# Designing a nanobody against a peptidoglycan recognition protein

The target is a peptidoglycan recognition protein family protein from Clostridium perfringens.

Target sequence: MSVVMKYRFDNDDHWVGTNNPYYIVIHDTGNYDDTDEGNANYFCTGHRRASAHYFVDEDSITQVVREHDSAFHCGDGYGKYGITNSNSIGIEMCKTKGDISEQTIENTLWLVKDIQKKYGIPNDKVVRHY

Starting nanobody, numbered sequentially rather than by an antibody scheme: QVQLQESGGGLVQPGGSLRLSCAASGRTLSDNIVSWFRQAPGKEREFVATAYFGLGLTFYADSVQGRFTVSRDNAKNTVYLQMNSLKPEDTAVYYCAILIISDGGPPVKYWGQGTQVTVSS

A model of the two together, with the target as the first chain:
Amino acid sequence: MSVVMKYRFDNDDHWVGTNNPYYIVIHDTGNYDDTDEGNANYFCTGHRRASAHYFVDEDSITQVVREHDSAFHCGDGYGKYGITNSNSIGIEMCKTKGDISEQTIENTLWLVKDIQKKYGIPNDKVVRHY
Amino acid sequence: QVQLQESGGGLVQPGGSLRLSCAASGRTLSDNIVSWFRQAPGKEREFVATAYFGLGLTFYADSVQGRFTVSRDNAKNTVYLQMNSLKPEDTAVYYCAILIISDGGPPVKYWGQGTQVTVSS
């Protein structure tokens, strides 16, 4: 099956041109109880002081911040030694029915592999933010 | 072609433990995404756990979090599901699956044949 990609770049919670992707950060706390499109819309229609590059659910992946722009996903106080908003790609897994579905996990890992290939990111630079 | 075979199922009392094995031929499990699913009679197949060992990542369904653990033995090309504090609700046929992501191609999933786990007095 092909993974469905969607794009919404009208998000105000980013810094243009400041990101050099060296890490991938997967966020899976489940605070995003909507579809990837619904979460993208929430973050794009207000100043939230938080964002991610990607929101992922079982049906699709929505990109909301361009990869060379900094998303605000590392600012919640838990750092992975030298991981910042300006050296990483942030991916949020969505809970669409109260839990993160296995298909959401598969779509996320597909995306991780794609980003790793694009930037030459080694496995030890892929981290999970709880 | 990938062939997967689960083993280690059986009858166990509530509160007991079992370790399931998923042995693979035709492809190395450590470089791929390995998942466990289960299906109880009359129910849809449900997710249990996923591991991508190359990235050190594991994911669990809320219903098994803290009780089940995925691990591997690379020398045997085998993935394990350690199931502790078993409940009657864990009764099901357990399947392992491997997801293969190739360059430029769609993801492909292969399934094992299943092993029965029964949790009953």

All structures and binding effects here are model predictions, not experimental findings.

## CDR3 and its neighbours along the target helix

What happens with Y to L at position 52, G to T at 54, I to V at 101 and P to M at 106?

Result: Predicted binding is weaker, and the starting design remains the incumbent. Binder residue 52 shifts from target L109 to K113, while the shorter V101 keeps target W110 but loses K113. Binder T54 preserves a backbone hydrogen bond to target N123, and M106 reaches target M1. Reduced coverage of the helix may outweigh that gain.

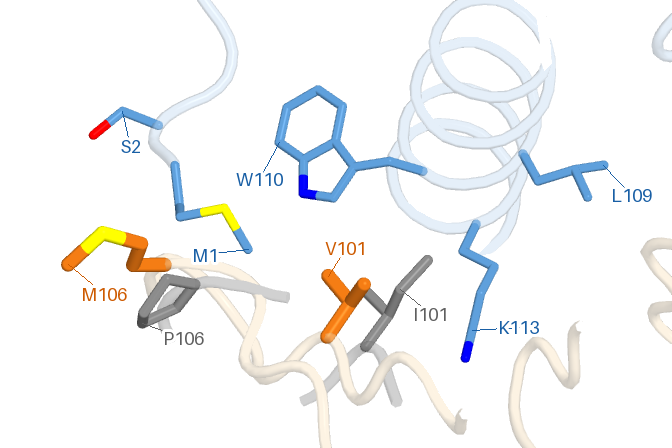
I to V at 101 and P to M at 106 near target M1, W110 and K113, with old side chains gray, new ones orange and target residues blue. Throughout, dashed lines are the polar contacts of just the one model drawn; the discussion ignores those that don't recur across predictions.

How does CDR3 take P to Y at position 107 and K to Y at 109?

Result: Predicted affinity is lower. Binder Y107 gains contact with target E106 and W110, but residue 109 trades salt bridges to target E102 and E106 for hydrogen bonds. This acidic pair probably prefers a positive partner.

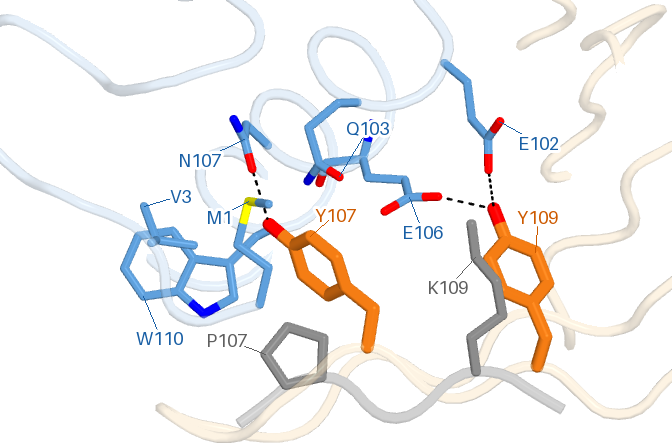
P to Y at 107 and K to Y at 109 beside target E102, E106 and W110.

What about I to P at position 33, I to F at 101 and G to T at 104?

Result: This candidate is predicted to bind more tightly and becomes the incumbent. Binder F101 keeps target W110 and K113 and adds L109, suggesting that a ring covers this surface better. Binder P33 still meets target L109, and T104 has no stable partner, though no replacement is tested alone.

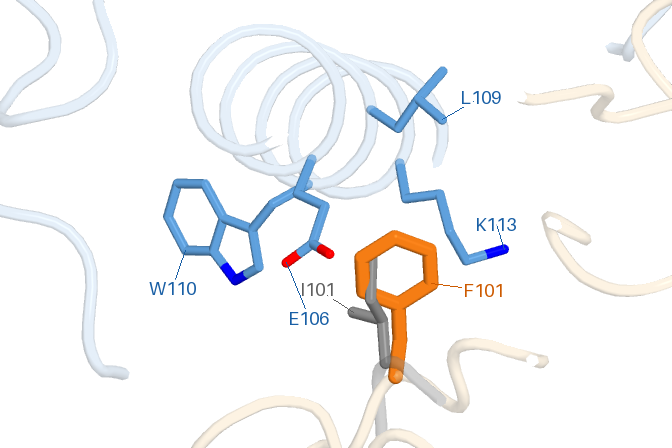
I to F at 101 beside target L109, W110 and K113.

## The CDR2 face

Can CDR2 accommodate L to H at position 55, L to W at 57, T to Q at 58 and F to T at 59?

Result: Predicted binding is far weaker. The candidate cannot be placed reliably, so its contacts are unknown. In the incumbent, F59 rests against target M93, I105 and R128, and L55 against target N123 and V126. More polar replacements plausibly undermine that packing.

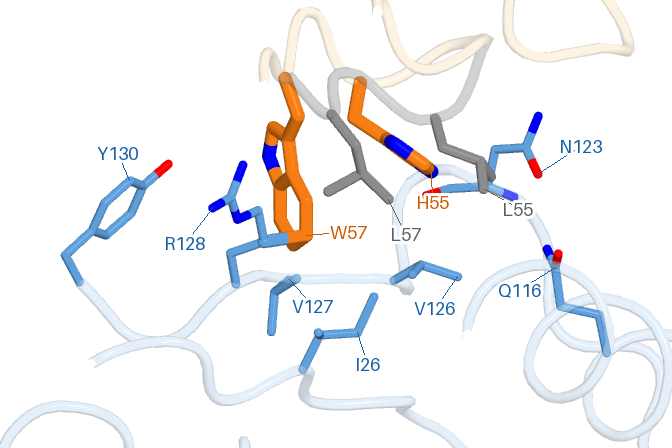
L to W at 57 and L to H at 55 near target I26, N123, V126 and R128.

What follows from L to A at position 57, F to I at 59 and P to R at 107?

Result: Predicted affinity is much lower, with no dependable binding geometry. Shrinking binder L57 and F59 may leave the surface around target I26, M93 and R128 poorly filled, although the arginine could also contribute.

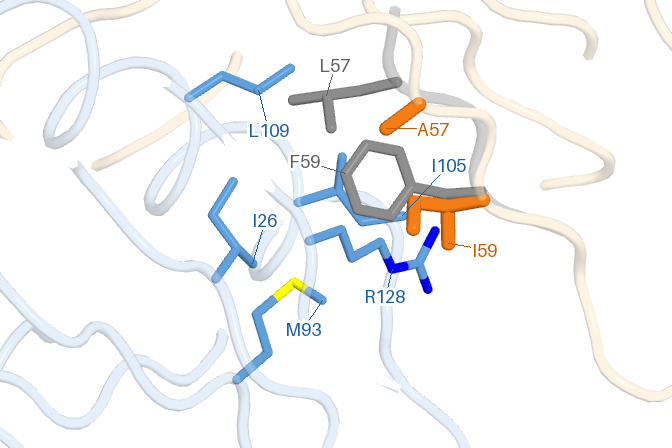
F to I at 59 and L to A at 57, overlaid on the incumbent's pose near target I26, M93, I105 and R128.

How do Y to D at position 52 and S to T at 102 fare?

Result: The pair is predicted to improve binding and is carried forward. Binder residue 52 turns its hydrogen bond with target K113 into a salt bridge while still touching L109. Charge pairing is the likely explanation, since binder T102 has no consistent contact here.

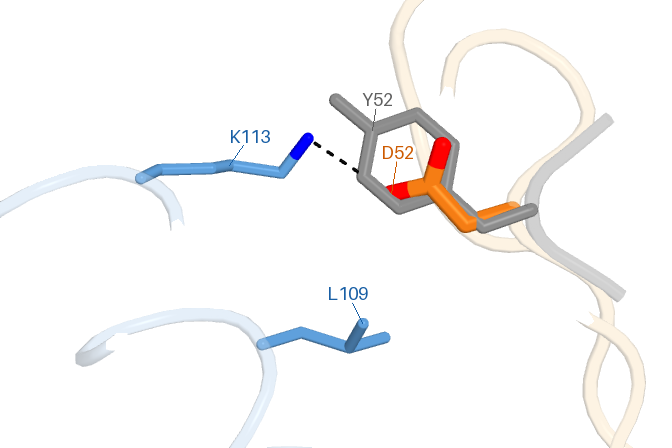
Y to D at 52 beside target L109 and K113.

## The loops at the rim

What comes of L to V at position 29, D to S at 103, P to G at 107 and V to K at 108?

Result: Predicted binding is stronger, making this the incumbent. The replaced residues at most graze the target, but their neighbours gain hydrogen bonds: binder T102 through its backbone to target W110, and binder T104 to target S2. Exchanging rigid proline for flexible glycine may help CDR3 settle differently.

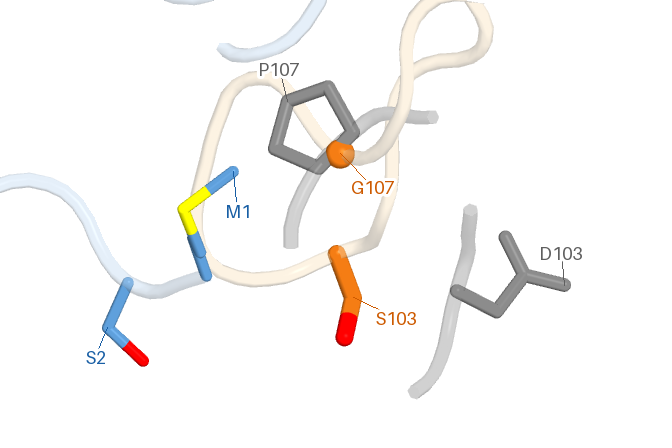
P to G at 107 and D to S at 103, with target M1 and S2.

What about L to F at position 55 with T to N at 58?

Result: The candidate is expected to be a weaker binder. Binder F55 retains target N123 and V126 and adds L109, V112, K113 and Q116, while binder N58 keeps the backbone hydrogen bond to target R128. These contacts do not explain the decline.

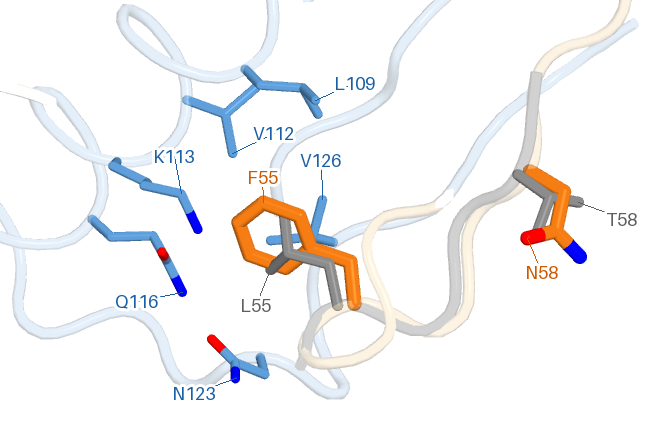
L to F at 55 and T to N at 58, with target V112, Q116, N123 and V126.

## The hydrophobic patch and its acidic border

How does the interface respond to S to H at position 35, T to Y at 50, F to Y at 101 and G to Y at 107?

Result: Together they are predicted to impair binding severely. The tyrosines add hydrogen bonds to target E106, D114 and the L109 backbone. However, binder residue 35 loses its hydrogen bond to target E102, D52 its salt bridge, and F59 its contact with target L109. The added bulk may disturb the existing fit.

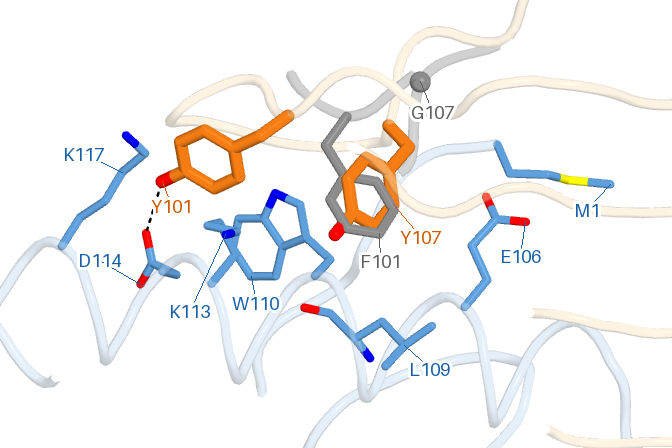
F to Y at 101 and G to Y at 107 near target L109, W110 and D114.

What happens with P to E at position 33, F to W at 59 and G to R at 105?

Result: Predicted affinity falls sharply, and the candidate's placement is uncertain. Binder P33 and F59 both meet target L109 in the incumbent. A charge beside that leucine, or an oversized ring at 59, could spoil the fit.

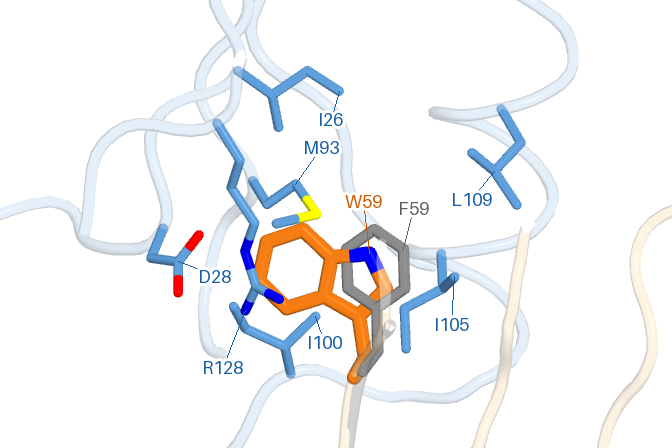
F to W at 59, overlaid on the incumbent's pose near target M93, I105, L109 and R128.

Where do L to E at position 99 and K to Y at 109 lead?

Result: This candidate is predicted to bind far more weakly, and no trustworthy pose emerges. It removes the lysine that bridges target E102 and E106 and puts an acid where binder L99 touches target E106. Charge repulsion is a reasonable inference.

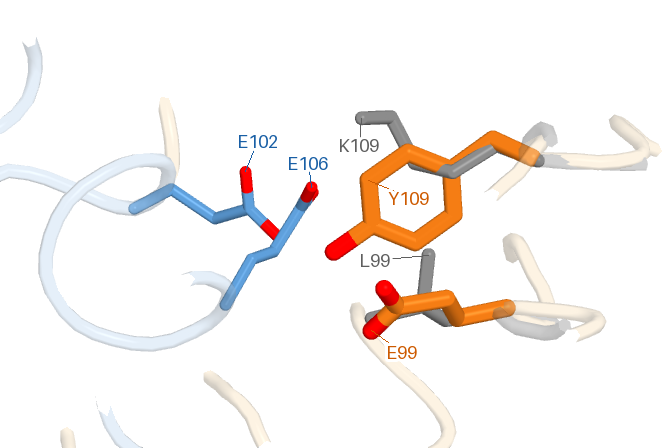
K to Y at 109 and L to E at 99, overlaid on the incumbent's pose beside target E102 and E106.

And S to M at position 35, L to Y at 55 and F to V at 59?

Result: Predicted binding is much weaker. Binder V59 keeps only target I105, losing M93, L109 and R128, while binder Y55 gains no partners. The binder's hydrogen bonds from positions 35 and 54 and its D52 salt bridge also disappear, so the cause may be shared.

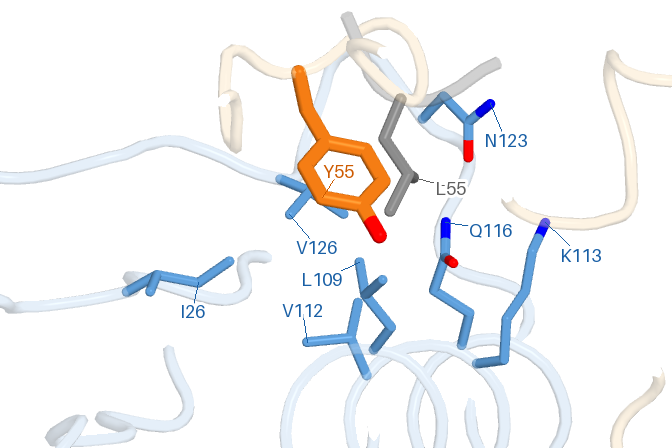
L to Y at 55 near target N123 and V126.

What is the effect of T to S at position 58 and L to T at 99?

Result: Predicted affinity is essentially unchanged, so the incumbent stays. Binder S58 keeps the backbone hydrogen bond to target R128. Binder T99 still touches target E106 and adds a hydrogen bond, suggesting that a neutral polar residue is tolerated here.

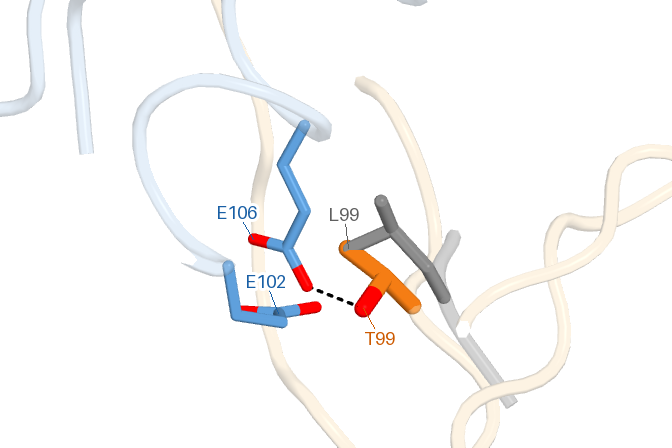
L to T at 99 beside target E102 and E106.

## Flanking loop contacts

How about L to D at position 57 and P to K at 106?

Result: A far weaker binder is expected. Binder P106 nestles against target E106, N107 and W110, whereas its lysine replacement contacts target S2 instead. Binder D57 only brushes target I26 and R128, forming no salt bridge. Lost hydrogen bonds from binder S35 and T102 suggest a wider disturbance.

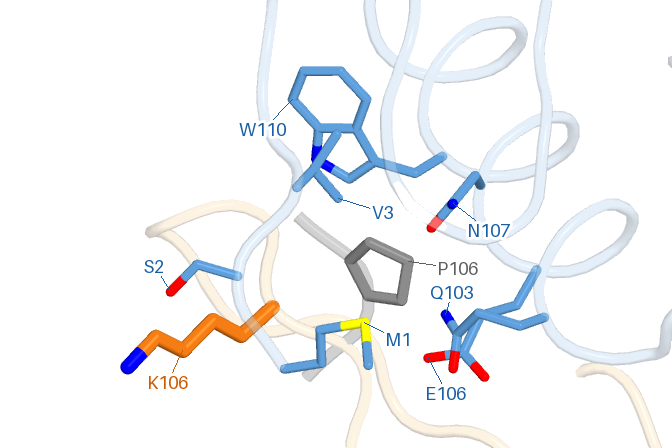
P to K at 106 near target S2, E106, N107 and W110.

What do P to V at position 33 and S to A at 103 do?

Result: Predicted binding stays about level, and neither replacement is kept. Binder V33 meets target L109 as proline does, and residue 103 still only skims target W110.

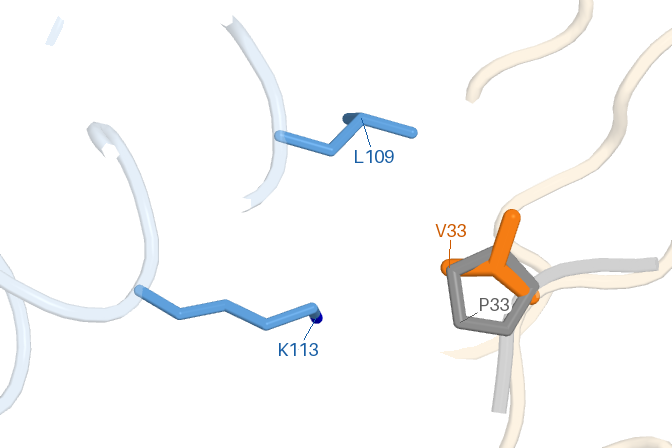
P to V at 33 beside target L109 and K113.

## What this target wants

The best design carries V29, P33, D52, F101, T102, S103, T104, G107 and K108. It is predicted to bind far more tightly than the start, with a confidently modelled interface.

Final sequence: QVQLQESGGGLVQPGGSLRLSCAASGRTVSDNPVSWFRQAPGKEREFVATADFGLGLTFYADSVQGRFTVSRDNAKNTVYLQMNSLKPEDTAVYYCAILIFTSTGPGKKYWGQGTQVTVSS

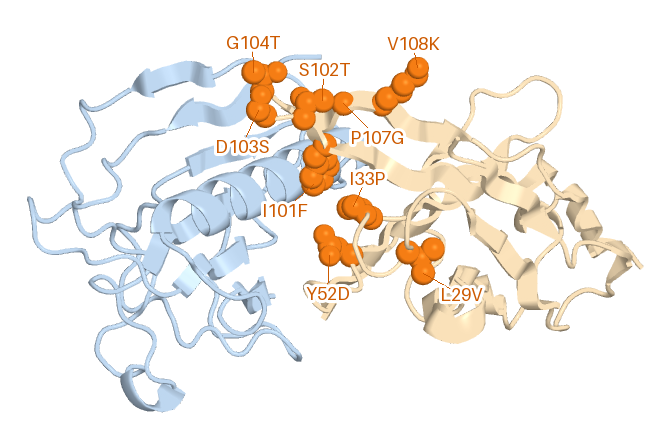
The final complex, with the target pale blue, the binder pale orange and side chains that differ from the start as orange spheres.

The predictions favor hydrophobic coverage of the target helix, bordered by matched charges. Binder F59 covers target M93, I105, L109 and R128, and binder F101 covers target L109, W110 and K113. An acid at binder position 52 pairs with target K113, and a lysine at 109 with target E102 and E106. The favored binder also keeps a small hydrogen-bonding serine at 35, leucines at 55 and 57, and proline at 106. It tolerates valine at 33, serine at 58, threonine at 99 and alanine at 103.

The predictions argue against replacing binder F59 or K109, placing an acid opposite target E106, and crowding the helix with bulky rings, although each lesson comes from combined replacements. Extra contacts alone do not ensure higher predicted affinity.